# Side-chain swaps in a minibinder against acyloxyacyl hydrolase

The target was acyloxyacyl hydrolase from an unclassified Pseudoalteromonas, possibly one domain of it.

Target sequence: MKKIFYSFTLITSIFSPHILAEESSSFSVGVTGWAVFDNFDHFAIHLDYEYEAIESLWGIQPRAIMILAEQNQQYIGIGAAKTYTINKNWDWGIATHMGYARNIDVLGYDLEFYSFIFAKYKISEVHRLRGELGHISNAGFGKTNPGSESIVLSYSYHF

Starting binder: SEVDFEILRVKLQKFVAPLFHDMARDILTKLIRRAKDAADKAGGAVRDELNDIIDDLKDIRAEVDDAYDDLVDALDDRLDELERERRQ

A model of the two together, with the target as the first chain:
Amino acid sequence: MKKIFYSFTLITSIFSPHILAEESSSFSVGVTGWAVFDNFDHFAIHLDYEYEAIESLWGIQPRAIMILAEQNQQYIGIGAAKTYTINKNWDWGIATHMGYARNIDVLGYDLEFYSFIFAKYKISEVHRLRGELGHISNAGFGKTNPGSESIVLSYSYHF
Amino acid sequence: SEVDFEILRVKLQKFVAPLFHDMARDILTKLIRRAKDAADKAGGAVRDELNDIIDDLKDIRAEVDDAYDDLVDALDDRLDELERERRQ
Repeated sequence: MKKIFYSFTLITSIFSPHILAEESSSFSVGVTGWAVFDNFDHFAIHLDYEYEAIESLWGIQPRAIMILAEQNQQYIGIGAAKTYTINKNWDWGIATHMGYARNIDVLGYDLEFYSFIFAKYKISEVHRLRGELGHISNAGFGKTNPGSESIVLSYSYHF
Repeated sequence: SEVDFEILRVKLQKFVAPLFHDMARDILTKLIRRAKDAADKAGGAVRDELNDIIDDLKDIRAEVDDAYDDLVDALDDRLDELERERRQ
């Protein structure tokens, strides 16, 4: 089996343009469990603003995110997303952020990068649901880099 | 210039790619650990099935690592090509 060829095609598809979704701006509210694969005890709320896709910037959507977790743990970040069309009801994409974590001692450093992959279901042009699988890491800037994972279900209002 | 703008795009891809590689690798590693813990508690056919899943996850993790290395090589090649074009 040509495992290398299959894996190369799969990975490069994530970063290759296909059919870019025509994305409007949105505000989203999500609920999550953090540390999903380690200690499944952290509930959080995600708030994010996602700007419309900017054609001159390769279809990138600027975004800002705030994560409010138990025990006053917080993350605030800015970043970018790219969204691709699957069909008339479904989109998928990726996002990444640079930001600051506060009161999250286990992450090992205040500067953290939060990245996620997502699938988005269009209830209508205005109302959408988004499922996300995310990962936060200090990218080696800290003495340690334990990281954490999230699974998020979000509601998006598009305008 | 268009060449300068494309160089920027490739550099951003090179910065972001390891973040997603780390995510995929970390998730797979944690899934393997959970499957090993479950296999240690199981017996018979269930343990055998979990061990097969563990082997598959390890293979996928190796493939993710290989695909990432190939991606980085491709981005480096593209950057070299663009740098030569810019000097023209």

All structures and outcomes were computed predictions, not laboratory measurements.

## Glutamine 13 to arginine, phenylalanine 15 to serine, isoleucine 27 to phenylalanine, aspartate 70 to isoleucine

On the binder's first helix, Gln13 grazed target Phe15, the binder's own Phe15 lay against target Phe113, and Ile27 met target Phe37, Leu133 and Glu149. Second-helix Asp70 had no lasting contact. What the swaps did was sharply reduce predicted binding. No reliable pose emerged, perhaps because serine could not replace an aromatic contact.

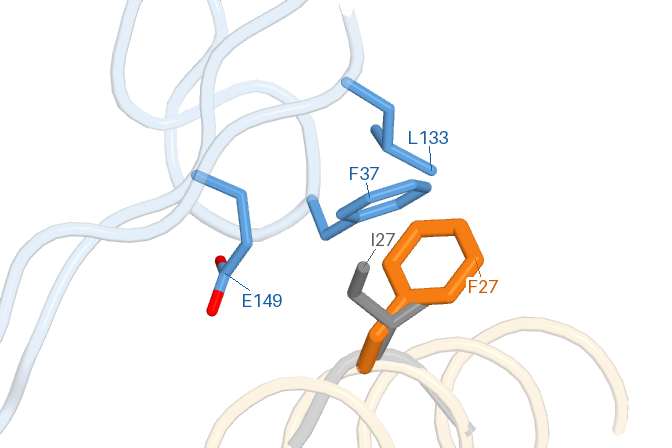
Isoleucine 27 to phenylalanine, overlaid on the earlier pose, with the old side chain gray, the new orange, and target Phe37, Leu133 and Glu149 blue. Throughout, dashed lines are the polar contacts of just the one model drawn; the text follows the consensus of the predictions, so the two can differ.

## Phenylalanine 20 to leucine, leucine 31 to phenylalanine, arginine 34 to lysine

Binder Phe20 rested on target Ile94, Ser115 and Ile117. Leu31 and Arg34 flanked target Phe37, with Arg34 also hydrogen-bonding to the backbone there. After these swaps, predicted affinity was far lower. The binder could not be placed confidently; leucine may have covered the greasy strand surface less well.

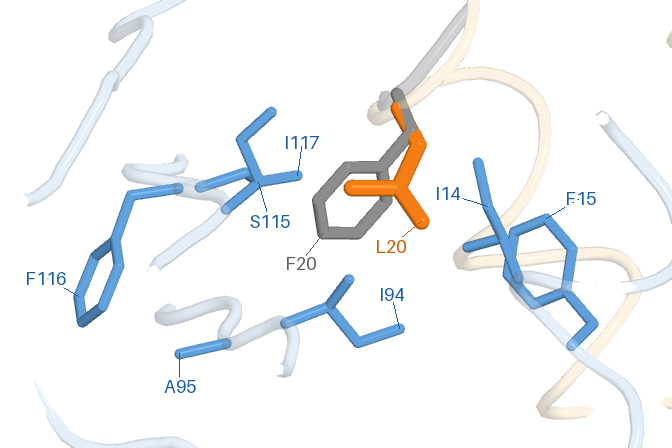
Phenylalanine 20 to leucine, overlaid on the earlier pose near target Ile94, Ser115 and Ile117.

## Leucine 8 to glutamate, phenylalanine 20 to glutamate, lysine 30 to leucine

Binder Leu8 touched target Trp58, Phe20 covered the strands, and Lys30 formed salt bridges with target Asp38 and Glu149. Predicted affinity was greatly diminished versus the incumbent, still the starting design. The pose became uncertain, plausibly because charges faced nonpolar surfaces while an acidic patch lost its partner.

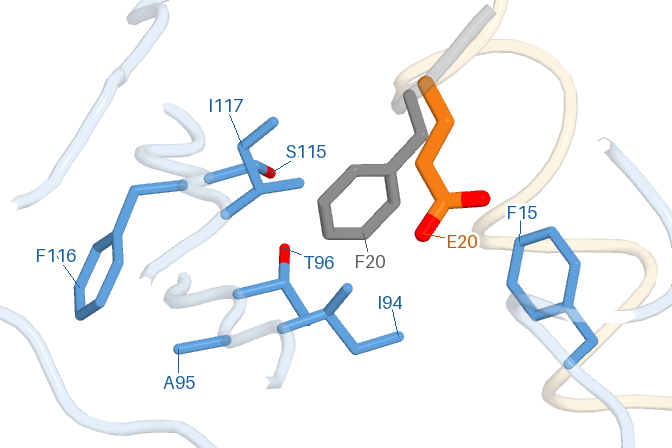
Phenylalanine 20 to glutamate, overlaid on the earlier pose near target Ile94, Thr96 and Ile117.

## Methionine 23 to phenylalanine, isoleucine 60 to leucine

Binder Met23 lay over target Gly134 and His135, while second-helix Ile60 made no steady contact. The computed verdict was beneficial, and both swaps were kept. Phe23 additionally reached target Ser115, Phe116 and Leu133, whereas Leu60 stayed clear. A flat ring probably suited the space over the glycine, although neither swap was tested alone.

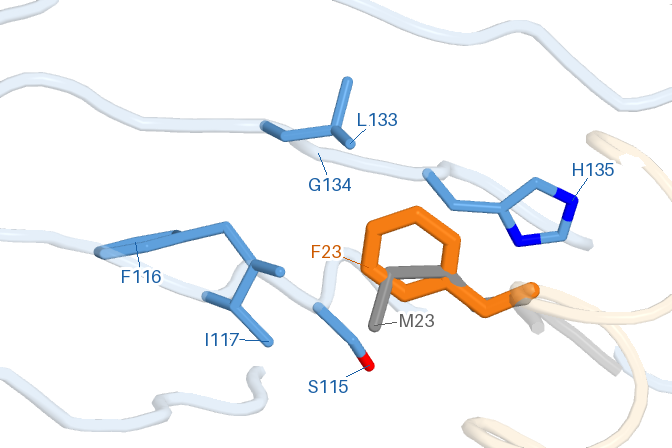
Methionine 23 to phenylalanine among target Ser115, Phe116, Leu133, Gly134 and His135.

## Alanine 17 to leucine, aspartate 22 to serine, leucine 31 to glutamate

Binder Ala17 brushed target Ile11, Asp22 skirted target His135, Ser137 and Asn145, and Leu31 leaned on target Phe37. Carrying these swaps, the binder was predicted to bind far worse than the incumbent. No convincing pose remained, and a carboxylate against Phe37 was one possible cause.

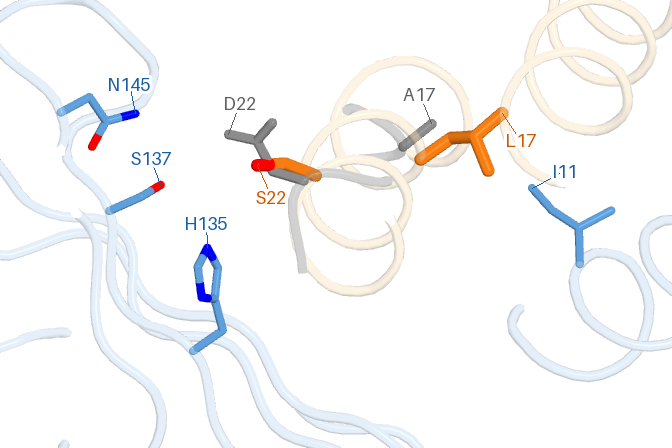
Aspartate 22 to serine and alanine 17 to leucine, with target Ile11, His135, Ser137 and Asn145.

## Leucine 19 to glutamine, isoleucine 27 to tryptophan, arginine 34 to lysine, alanine 62 to aspartate

Binder Leu19 touched target Phe113, Ile27 met target Phe37, Leu133 and Glu149, and Arg34 bonded to the backbone of target Asp38. Second-helix Ala62 had no steady partner. The binder's modelled grip was tightened, and this mutant became the incumbent.

Trp27 kept the earlier packing and added a hydrogen bond to the backbone of target Gly134, possibly through its indole NH, which isoleucine and phenylalanine lack. Gln19 retained its contact, Lys34 engaged the ring and backbone of target Phe37, and Phe23 gained target Ile117. Credit belonged to the combination.

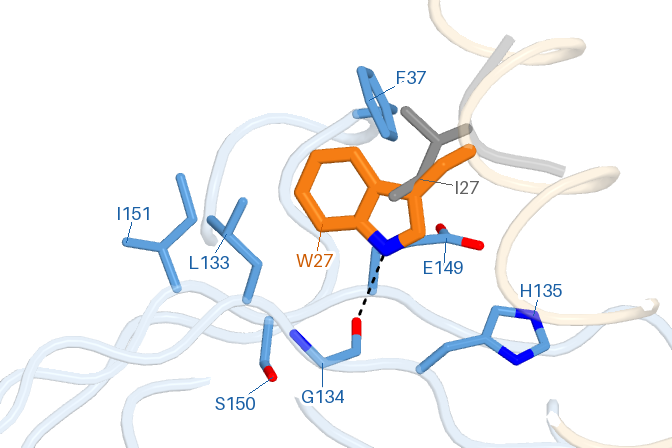
Isoleucine 27 to tryptophan beside target Phe37, Leu133, Gly134 and Glu149.

## Arginine 9 to aspartate, leucine 12 to isoleucine, glutamine 19 to methionine

Binder Arg9 and Leu12 both contacted target Phe15 and Trp58, and Gln19 touched target Phe113. The effect was a large drop in predicted binding, without a dependable pose. Short, charged aspartate may have been unable to reproduce the packing of arginine's long stem.

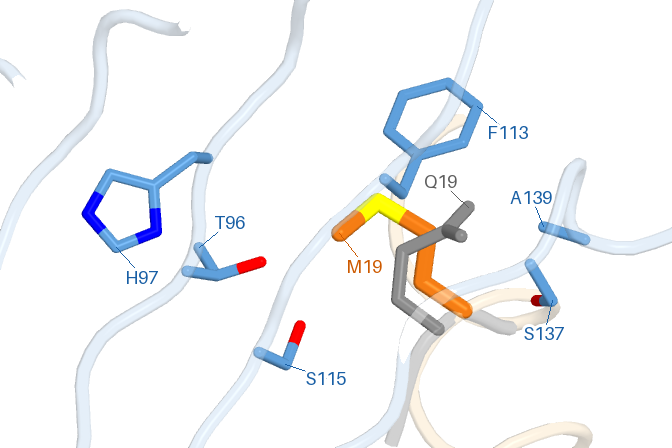
Glutamine 19 to methionine near target Thr96, Phe113 and Ala139.

## Phenylalanine 5 to methionine, arginine 9 to tyrosine, arginine 33 to proline, glutamate 63 to alanine

Binder Phe5 covered target Leu57 and Trp58, and Arg9 met target Phe15 and Trp58. Arg33 bonded to the backbone of target Phe37 and paired with target Asp38, while Glu63 grazed target Ile4. Afterwards, predicted affinity was lower.

Met5 and Tyr9 kept Trp58 but lost their other partners. Tyr9 gained a hydrogen bond to target Lys82, and Ala63 settled on Ile4. These gains apparently did not offset the losses, including those at Pro33, which lost hold of the target and may have strained the helix.

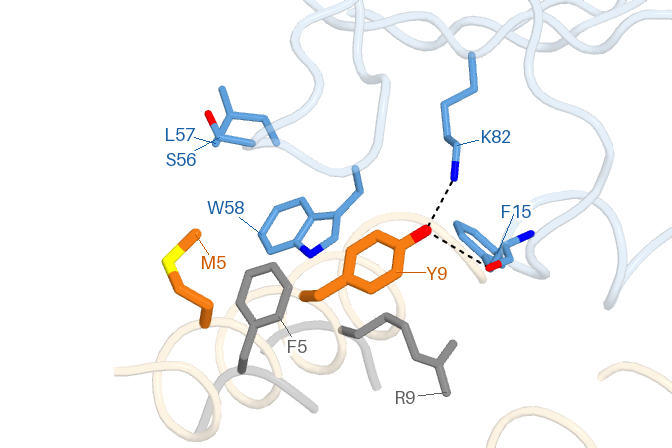
Arginine 9 to tyrosine and phenylalanine 5 to methionine around target Leu57, Trp58 and Lys82.

## Phenylalanine 15 to isoleucine, glutamine 19 to arginine, glutamate 63 to aspartate

Binder Phe15 and Gln19 shared target Phe113, and Glu63 lay just within reach of target Ile4. Expected affinity fell far below the incumbent's, and no pose was trustworthy. As with serine at position 15, loss of ring-to-ring packing may have contributed.

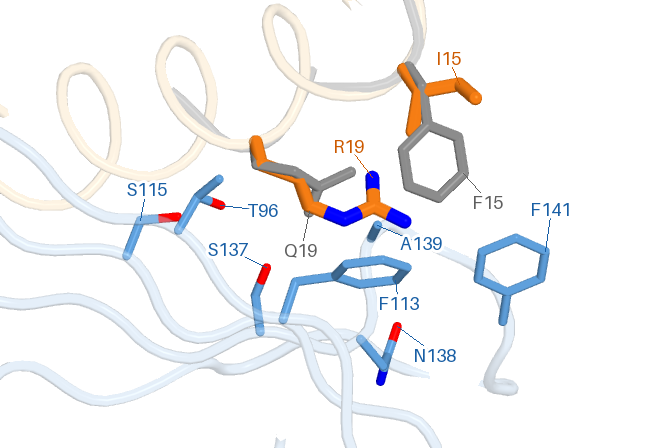
Glutamine 19 to arginine and phenylalanine 15 to isoleucine, overlaid on the earlier pose around target Phe113.

## Phenylalanine 5 to histidine, glutamine 19 to proline, tryptophan 27 to isoleucine

Binder Phe5 lay on target Leu57 and Trp58, Gln19 touched target Phe113, and Trp27 held target Phe37, Leu133, Glu149 and the Gly134 backbone. The mutant was computed to be strongly detrimental. Ile27 retained only Phe37, a likely cost. Pro19 met target Phe113 and Ala139 but may have distorted the helix, while His5 kept Trp58 and bonded to the backbone of target Ser56.

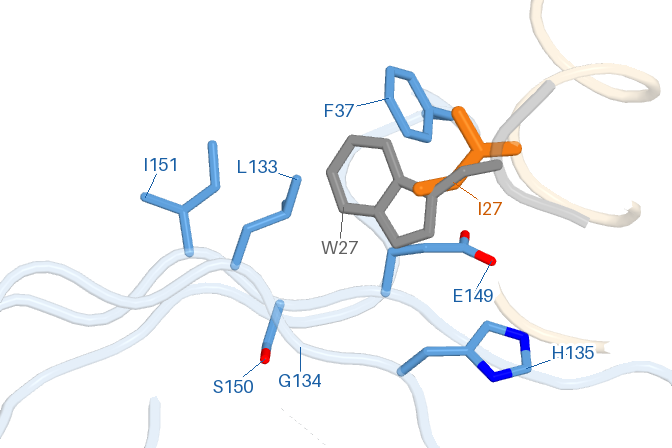
Tryptophan 27 to isoleucine beside target Phe37, Leu133, Gly134 and Glu149.

## Alanine 67 to glycine, leucine 71 to tryptophan

On the binder's second helix, Ala67 touched target Ile4 and Leu71 touched target Phe8. With these swaps, the binder was expected to bind far worse than the incumbent. Its placement was unresolved; glycine may have destabilized the helix, or tryptophan crowded its neighbors.

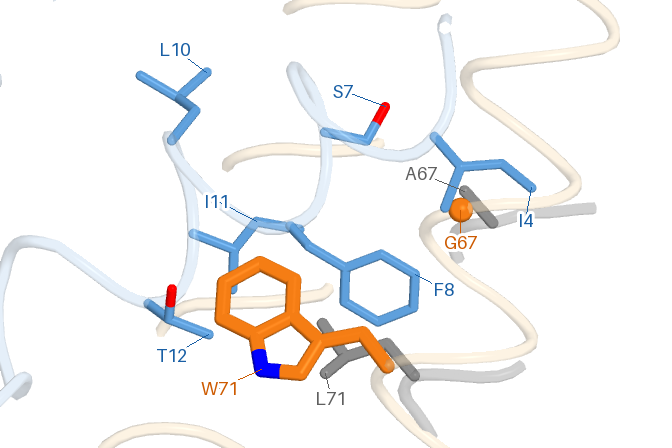
Leucine 71 to tryptophan and alanine 67 to glycine, overlaid on the earlier pose near target Ile4 and Phe8.

## Aspartate 22 to tyrosine, lysine 30 to tyrosine, glutamate 63 to glutamine

Binder Asp22 lightly touched target His135, Ser137, Ala139 and Asn145. Lys30 lay along target Phe37 and paired with target Glu149, and Glu63 brushed target Ile4. The predicted grip was greatly loosened, leaving no credible pose. Like leucine earlier, tyrosine removed the charge at position 30, suggesting that the salt bridge mattered.

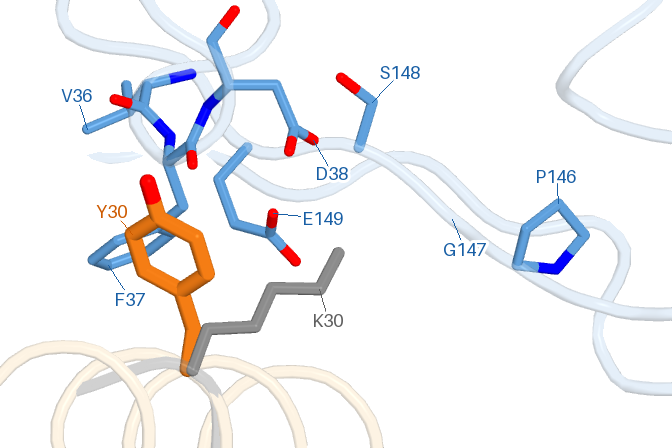
Lysine 30 to tyrosine, overlaid on the earlier pose near target Phe37, Asp38 and Glu149.

## Arginine 9 to valine, glutamine 13 to threonine, aspartate 59 to tryptophan

Binder Arg9 and Gln13 rested on target Phe15, with Arg9 also reaching target Trp58. Second-helix Asp59 made no stable contact. These swaps reduced predicted binding severely, and no clear pose formed. Valine and threonine, both short and beta-branched, may have sacrificed reach and helix stability.

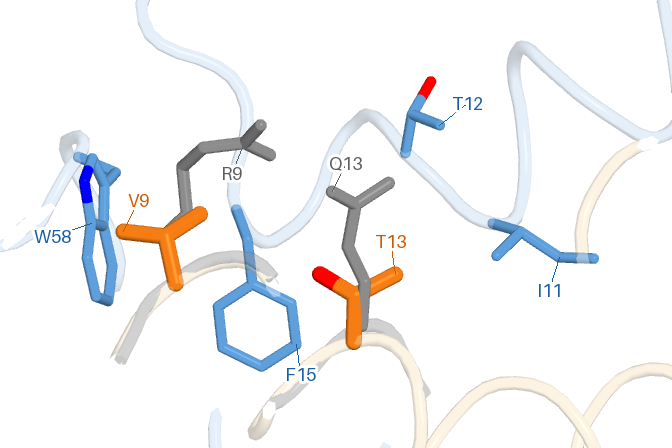
Arginine 9 to valine and glutamine 13 to threonine, overlaid on the earlier pose near target Phe15 and Trp58.

## Phenylalanine 5 to histidine, leucine 12 to phenylalanine, aspartate 26 to serine

Binder Phe5 met target Leu57 and Trp58, and Leu12 met target Phe15 and Trp58. Asp26 hydrogen-bonded to target His135 but sat near the like-charged target Glu149. After the swaps, predicted affinity was higher, and all were carried forward.

Ser26 stayed against His135 and hydrogen-bonded to Glu149, plausibly turning repulsion into attraction, while binder Asp22 took up bonding to His135. Phe12 shifted onto target Ile60. His5 again bonded to the Ser56 backbone, suggesting that its companions had caused the earlier decline.

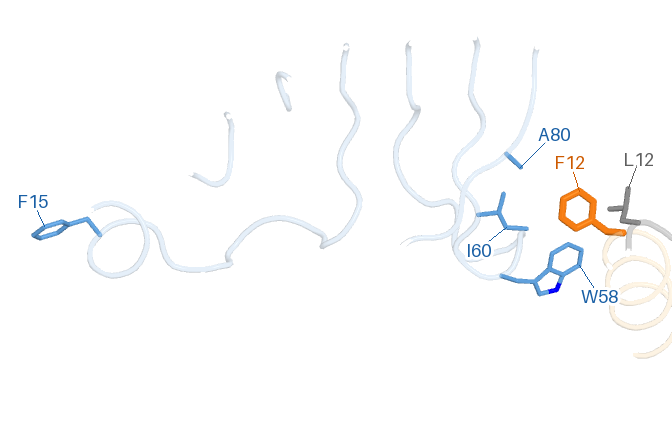
Leucine 12 to phenylalanine among target Phe15, Trp58, Ile60 and Ala80.

## Proline 18 to methionine, alanine 24 to glycine, glutamate 85 to methionine

None of these binder residues had a steady target partner. Predicted affinity was roughly retained, and the incumbent stood. The replacements also stayed clear, probably explaining the neutral result despite some reshuffled packing nearby.

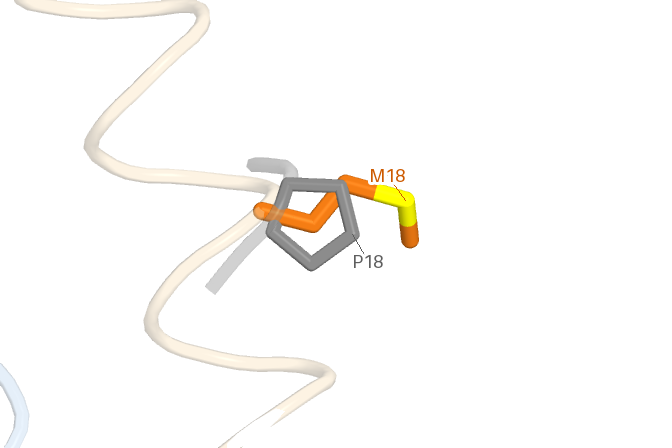
Proline 18 to methionine, with the old binder overlaid on the new pose and no target residue close enough to draw.

## Aspartate 40 to alanine, isoleucine 53 to leucine

Neither first-helix Asp40 nor second-helix Ile53 of the binder consistently touched the target. The computed verdict was essentially inconsequential, and the swaps were dropped. Neither replacement engaged the target, which presumably accounted for this.

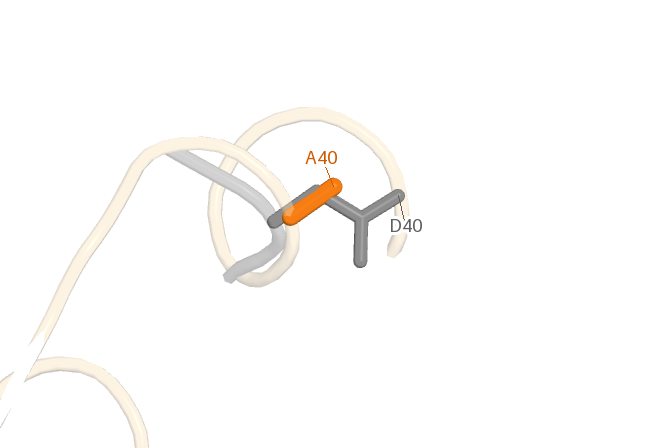
Aspartate 40 to alanine, with the old binder overlaid on the new pose and no target residue within drawing range.

## The resulting design and the target's preferences

The best design carried His5, Phe12, Gln19, Phe23, Ser26, Trp27, Lys34, Leu60 and Asp62. It was predicted to bind far better than the start, with a confidently modelled interface.

Final binder: SEVDHEILRVKFQKFVAPQFHDFARSWLTKLIRKAKDAADKAGGAVRDELNDIIDDLKDLRDEVDDAYDDLVDALDDRLDELERERRQ

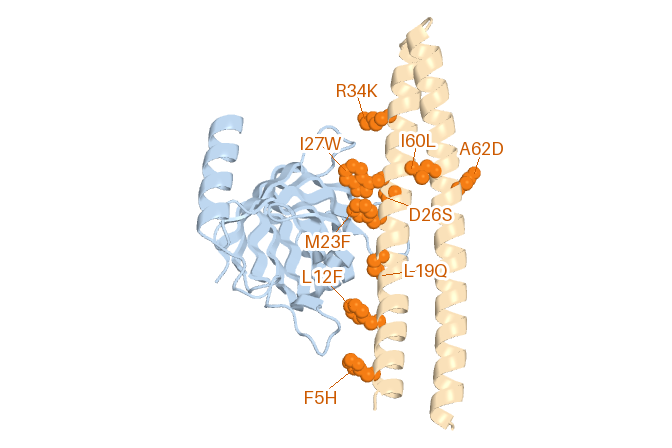
The final complex, target pale blue and binder pale orange, with changed side chains as orange spheres.

The predictions favored an interface carried by the binder's first helix, though grouped swaps left individual contributions uncertain. Its center suited aromatics: Phe15 against target Phe113, Phe20 and Phe23 across the strands, and Trp27 bonding to the Gly134 backbone. At one end, His5, Leu8 and the long Arg9 gathered around target Trp58, with Phe12 on target Ile60.

At the other end, the predictions favored small, neutral Ser26 near target Glu149, positive charges at 30 and 33 for target Glu149 and Asp38, and Leu31 and Lys34 against target Phe37. They argued against smaller replacements for the central rings, acids facing nonpolar surfaces, loss of those salt bridges, and new prolines at contact positions.